# Designing a minibinder against a MarR family regulator

The target is a MarR family winged helix-turn-helix transcriptional regulator from Bacillaceae, possibly a single domain of the full protein.

Target sequence: MSQDADMNVYEQLLISLKKVHRSSVDVMKQNAQELSPGQLFLLFMIYEHGKMKMTDIAHYFGITPGAATGIADKLEKQALIERGRDANDRRMVVISLSDKGLAYVLNQKKAHVKVFESIFGQFSEEELAATVHSLNKIYHALDQYQAEHSSD

Its site is mostly helical and mixes hydrophobic side chains, such as Met28, Phe41, Phe61 and Ile71, with polar ones, such as His21, Lys29 and Lys74. Loops contribute Ser36 and the stretch from Gly62 to Thr64.

Starting binder: EDEVDEFFELFFDAPNFDAFYAALQLAADLFPAIARRRGRGSRRARRRMRRMIRRFEDFFFRYLFRF

This 67-residue minibinder, which has no reliable modelled pose, is the first lead. A script chooses the substitutions, and each variant is compared with the current lead, the best design so far. However plausible they look, all structures and binding effects here are computed, not measured.

## Variant 1

Q: What do F8L and D13N do in the binder's first helix?

A: Predicted affinity is lower. The pair trades an aromatic ring for a smaller branched side chain and removes a negative charge. Neither design docks convincingly, so contacts cannot explain the drop.

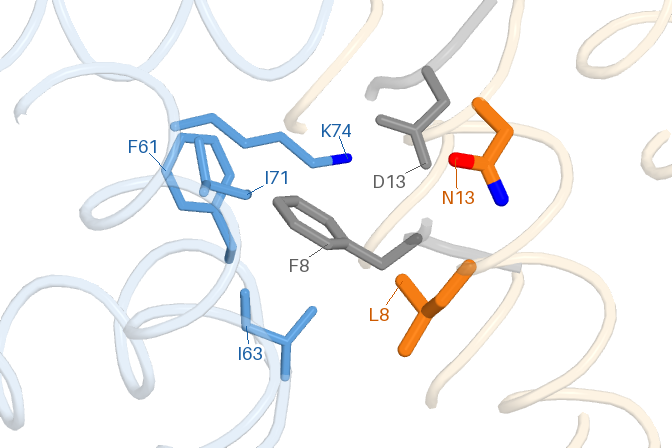
F8L and D13N with target Phe61, Ile63, Ile71 and Lys74; close-ups show old side chains in gray, new ones in orange and target residues in blue. Here and below, any dashes link polar atoms that lie close in one sampled model; the discussion ignores those that don't recur across predictions.

## Variant 2

Q: How does F12E, also in helix 1, fare?

A: It is predicted to be deleterious. A carboxylate replaces a hydrophobic ring, which could be costly if the position needs burial, but there is no dependable pose to check this against.

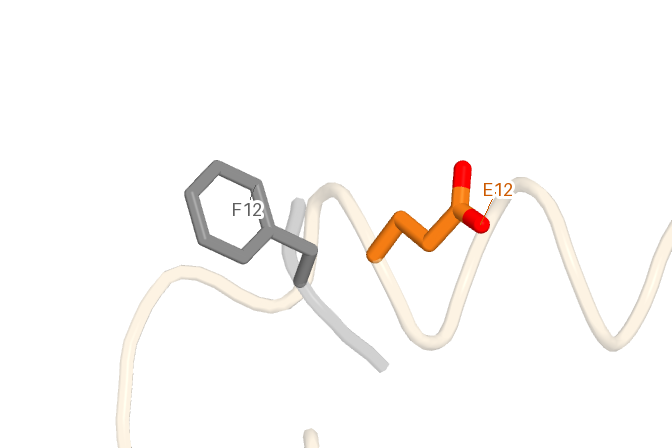
F12E, with the old binder laid onto the new pose and no target residue near enough to draw.

## Variant 3

Q: What about D5N in helix 1 with A14Y in the following loop?

A: The pair lowers predicted affinity. One substitution removes a charge and the other adds bulk. With the binder's placement still uncertain, the cause is unclear, and the starting design remains the current lead.

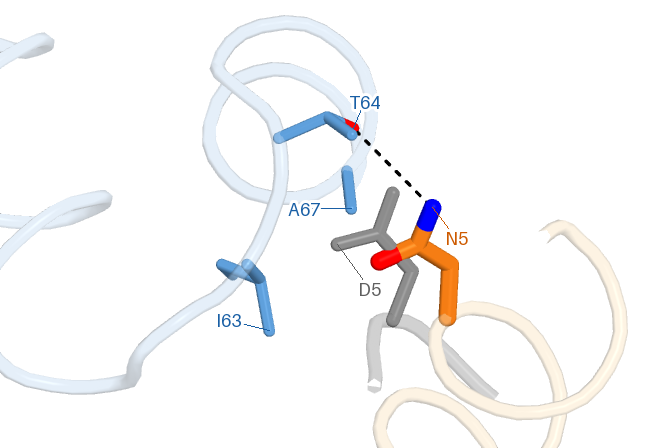
D5N with target Ile63, Thr64 and Ala67.

## Variant 4

Q: What happens with F12L in helix 1 plus F60Y and F61N in helix 3?

A: Together they are predicted to be beneficial, and this becomes the current lead. A credible pose appears, in which binder Leu12 nestles against target Gly38, Leu42 and Ile71 and makes a backbone hydrogen bond to Ser36. Leucine plausibly fits this nonpolar patch better than phenylalanine or glutamate. Binder Tyr60 and Asn61 make no lasting contact, but they may help indirectly, so the credit cannot be divided.

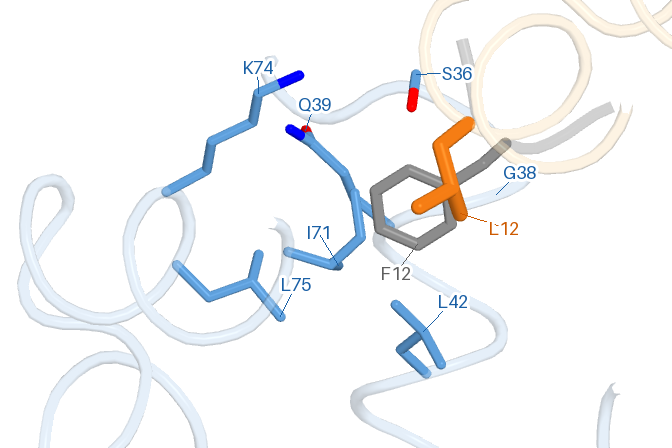
F12L with target Ser36, Gly38, Leu42, Ile71 and their neighbors.

## Variant 5

Q: What is the effect of R55K and F56N in helix 3 with R66E in the tail?

A: Predicted affinity is much lower. In the current lead, binder Arg55 lies against target Phe41 and Tyr60 and hydrogen-bonds to the latter's backbone. Binder Phe56 contacts target Phe41 and Phe61, while binder Arg66 rests on target Phe44 and forms a salt bridge with Glu48. The variant has no reliable pose. Lost aromatic packing and a charge reversal beside Glu48 are both possible causes.

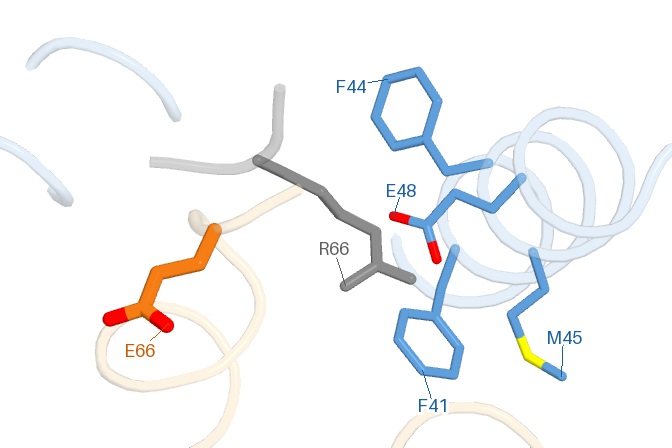
R66E with target Phe41, Phe44, Met45 and Glu48.

## Variant 6

Q: What does F8M do by itself?

A: It is predicted to be strongly deleterious. Binder Phe8 sits against target Phe61, Ile63 and Ile71, and with methionine the pose becomes uncertain. Since both residues are hydrophobic, this patch probably needs the broad, rigid shape of the ring.

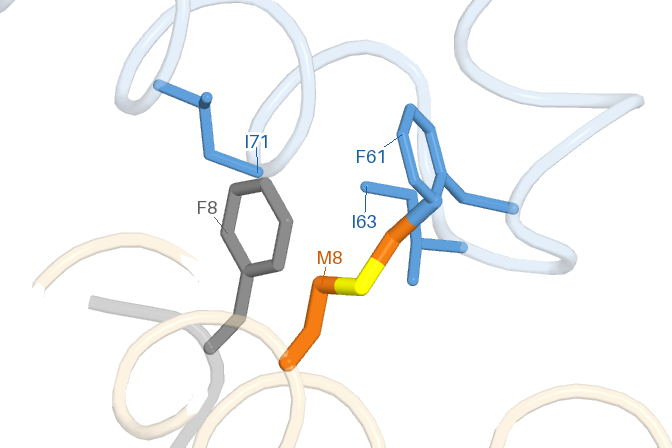
F8M with target Phe61, Ile63 and Ile71.

## Variant 7

Q: How does F59L in helix 3 compare?

A: The change is predicted to be neutral and is not kept. Binder Leu59 retains the phenylalanine's contact with target Phe41 and also reaches Met45 and Phe61. Binder Phe17, Phe20 and Tyr60 gain contact with target Phe41, while binder Phe56 loses it. The binder's Leu12 also leaves target Leu42, and its Arg48 leaves target Gly62. The packing seems to rearrange without a net gain.

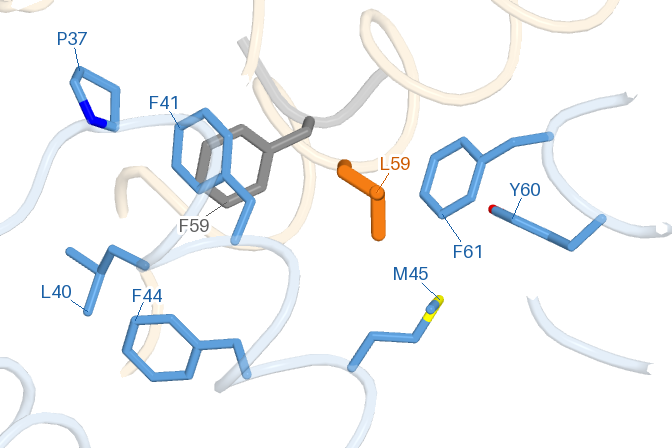
F59L with target Pro37, Phe41, Met45, Phe61 and their neighbors.

## Variant 8

Q: What follows from D5E and Y60E?

A: Predicted affinity falls. Binder Asp5 hydrogen-bonds to both the side chain and backbone of target Thr64 and touches Ala67, whereas binder Tyr60 has no persistent contact. The variant cannot be placed reliably. Glutamate keeps the charge at position 5 but may be too long for those bonds, though Y60E could also contribute.

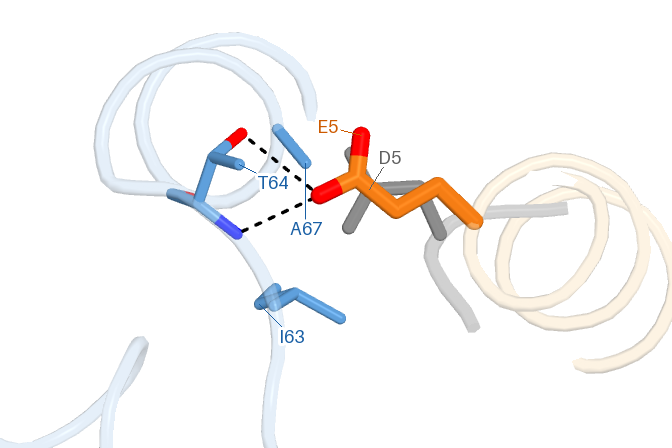
D5E with target Ile63, Thr64 and Ala67.

## Variant 9

Q: And D5S combined with D13N and F56L?

A: The combination is predicted to be deleterious, and the pose is again uncertain. Serine may be too short to reproduce binder Asp5's bonds to target Thr64. The variant also neutralizes binder Asp13, which grazes target Lys74, and removes the ring that binder Phe56 sets against target Phe41 and Phe61. Any of these could matter.

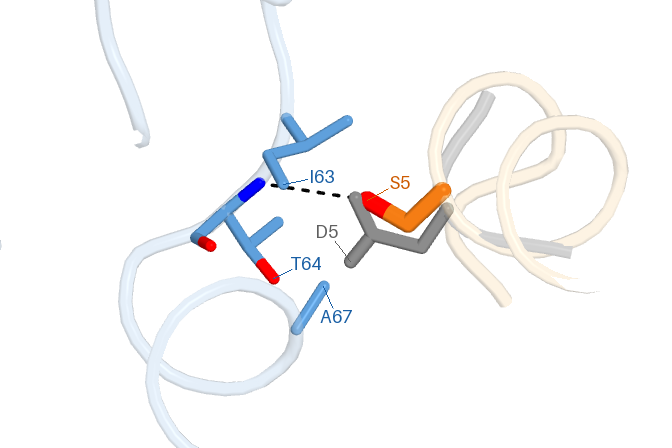
D5S with target Ile63, Thr64 and Ala67.

## Variant 10

Q: What does F20M do in helix 2?

A: Predicted affinity is higher, making this the current lead. Binder Met20 contacts target Pro37 just as phenylalanine does, and binder Arg48 loses its contact with target Gly62. The contacts do not explain the gain, although a flexible side chain may settle more easily against the proline.

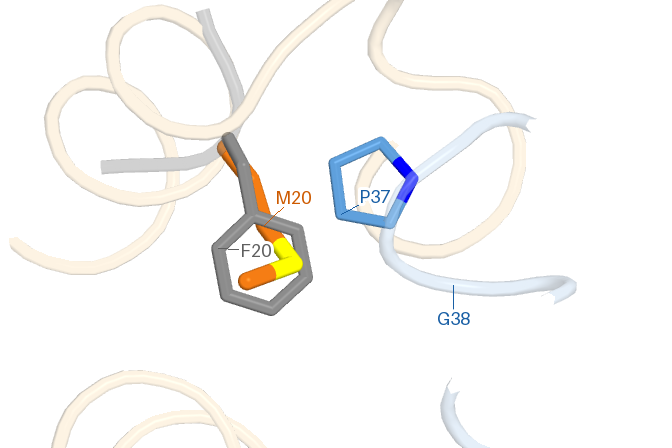
F20M with target Pro37 and Gly38.

## Variant 11

Q: How do F8N, R51I and M52I fare together?

A: They are predicted to be highly deleterious, leaving no dependable pose. Polar asparagine replaces binder Phe8 at the hydrophobic patch of target Phe61, Ile63 and Ile71. In helix 3, isoleucines replace Arg51, which hydrogen-bonds to the backbone of target His59 and Tyr60, and Met52, which touches target Phe61. Given the F8M result, losing the ring may be enough to explain the drop.

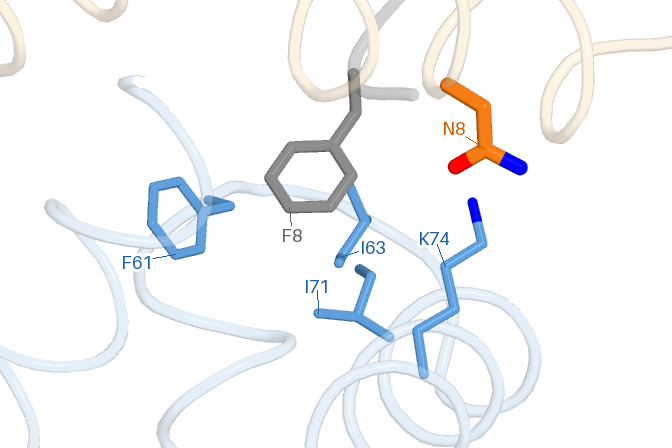
F8N with target Phe61, Ile63, Ile71 and Lys74, the variant laid onto the earlier design's pose.

## Variant 12

Q: What comes of P15F, M52Y and F59W?

A: Predicted affinity drops sharply. In the current lead, the binder's loop residue Pro15 brushes target Pro37, its Met52 meets target Phe61, and its Phe59 rests on target Leu40 and Phe41. All three replacements are larger, and the variant fails to dock convincingly. Crowding is a reasonable guess, as is a loop loosened by losing its proline.

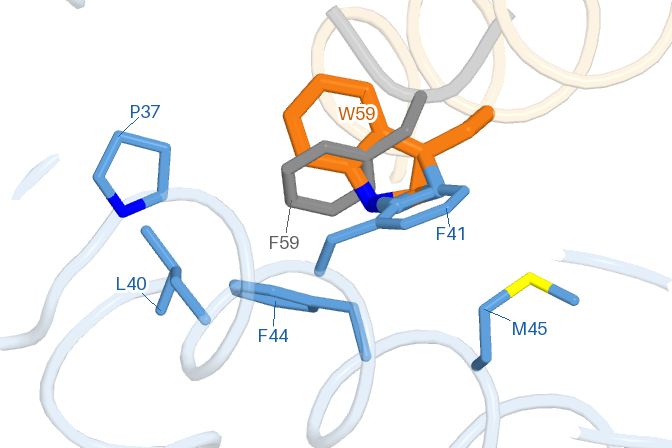
F59W with target Pro37, Leu40, Phe41, Phe44 and Met45.

## Variant 13

Q: What about F11V in helix 1 with L64G in the tail?

A: Predicted affinity is essentially unchanged, so neither is carried forward. Binder position 11 stays clear of the target, and glycine gives up binder Leu64's packing on target Val25 and Met28. Binder Phe17 loses target Lys29, and binder Tyr63 loses target Leu40 and His112. New packing may compensate: binder Arg48 meets target Gly62, and binder Arg51 meets target Tyr60 and Phe61.

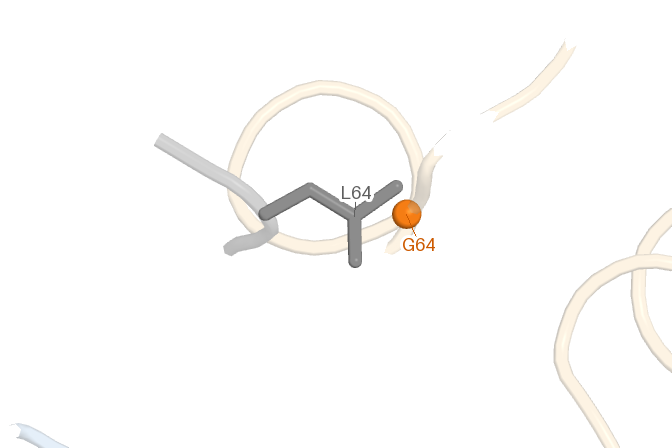
L64G, with the old binder laid onto the new pose and no target residue near enough to draw.

## Variant 14

Q: What is the result of F8L, N16Y and F65N?

A: The set is predicted to be strongly deleterious, with no trustworthy pose. The binder's loop residues Asn16 and Phe65 only skim target Pro37 and His112, respectively, whereas its Phe8 packs against target Phe61, Ile63 and Ile71. That makes F8L the likeliest cause, though it is not isolated here.

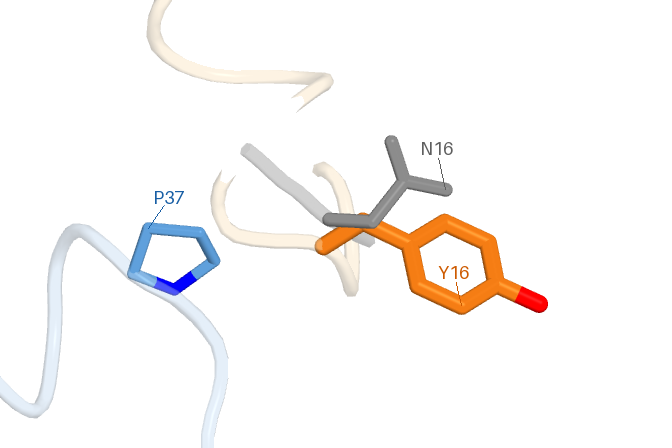
N16Y with target Pro37, the variant laid onto the earlier design's pose.

## Variant 15

Q: What do R55M and F59G do to helix 3?

A: Predicted affinity is far lower, and the pose becomes unreliable. Methionine lacks the polar tip with which binder Arg55 can bond to the backbone of target Tyr60. Glycine removes the side chain that binder Phe59 lays on target Leu40 and Phe41, and it may also weaken the helix. Their separate effects are unknown.

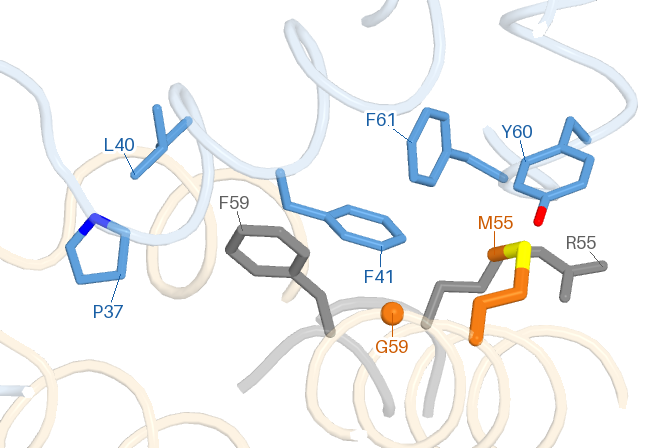
R55M and F59G with target Pro37, Leu40, Phe41, Tyr60 and Phe61.

## Variant 16

Q: How do A19E in helix 2 and R51L and R62N in helix 3 play out?

A: They are predicted to be beneficial, and all three enter the current lead. Binder Leu51 gives up arginine's hydrogen bonds to the backbone of target His59 and Tyr60, only grazing those residues and Gly62. Binder positions 19 and 62 have no stable contact before or after, but binder Tyr60 gains a hydrogen bond to target Lys29. That bond or the binder's reduced positive charge may help, though no single substitution can be credited.

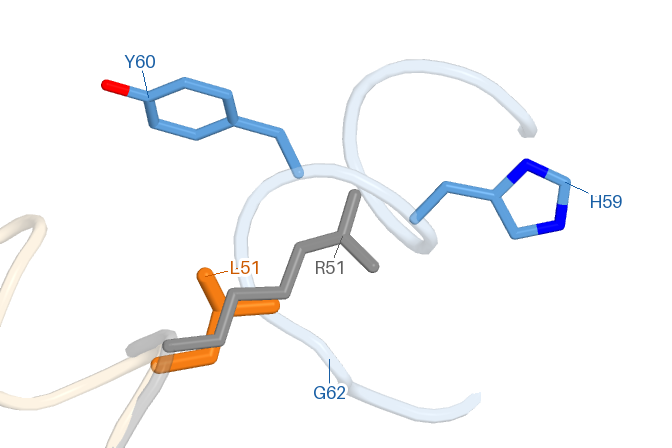
R51L with target His59, Tyr60 and Gly62.

## Variant 17

Q: What happens when L26E in helix 2 accompanies L64G?

A: Predicted affinity rises, and both are kept. Binder position 26 stays off the interface. Binder Leu64 packs against target Ser24, Val25 and Met28, while glycine just brushes Met28 and His112. Nearby, binder Asn62 gains a hydrogen bond to target His21, binder Tyr63 meets target Lys29, and binder Tyr60 now bonds to that lysine through the backbone. Binder Asp2 loses target Thr64, and binder Asp18 loses its salt bridge with target Lys29.

Glycine may let the tail resettle. However, L64G with F11V is predicted to be neutral, so the gain may depend on L26E or the substitutions kept since.

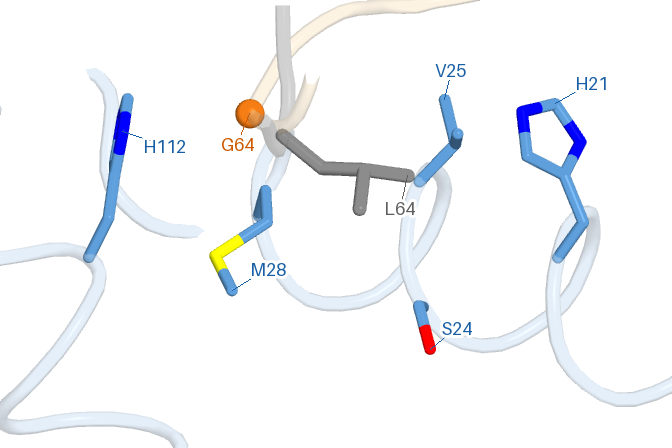
L64G with target His21, Ser24, Val25, Met28 and His112.

## The best design

Variant 17 is the best overall, with far higher predicted affinity than the start and a confidently modelled interface. It carries F12L, A19E, F20M, L26E, R51L, F60Y, F61N, R62N and L64G.

Final binder: EDEVDEFFELFLDAPNFDEMYAALQEAADLFPAIARRRGRGSRRARRRMRLMIRRFEDFYNNYGFRF

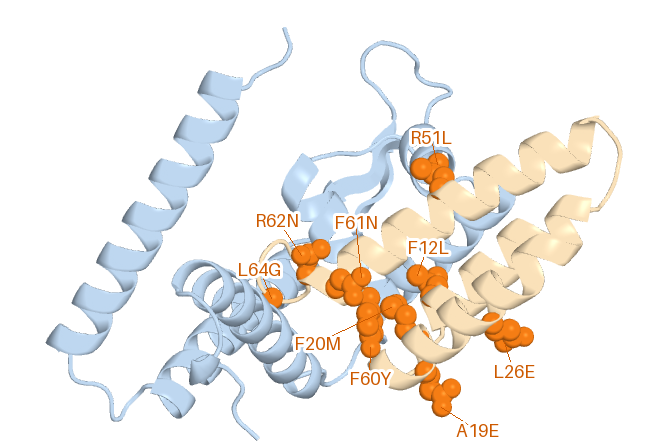
The whole final complex, target in pale blue and binder in pale orange, with side chains that differ from the start as orange spheres.

## What this target wants from a binder

In helix 1, the predictions favor phenylalanine at position 8 against target Phe61, Ile63 and Ile71, and leucine at 12 beside target Gly38, Leu42 and Ile71. Aspartates flank them, binder Asp5 bonding to target Thr64 and binder Asp13 pairing with target Lys74. In helix 2, methionine is favored over phenylalanine at position 20, against target Pro37.

In helix 3, the favored design covers target Phe41 with Arg55, Phe56 and a hydrophobic residue at 59, where phenylalanine and leucine are predicted to serve about equally. Binder Tyr60 and Asn62 add hydrogen bonds to target Lys29 and His21. The tail supplies aromatic rings: Tyr63 lies on target Met28 and Leu40 and bonds to Gln108 and His112, Phe65 meets target His21 and Val25, and Phe67 meets target Phe41 and Phe44. These three positions are never varied alone, so their importance is inferred mainly from the pose.

The predictions argue most directly against methionine at binder position 8 and glutamate at 12. On the weaker evidence of combined substitutions, they also disfavor leucine or asparagine at 8, replacing Asp5, Asp13, Arg55 or Phe56, and putting glycine or tryptophan at 59.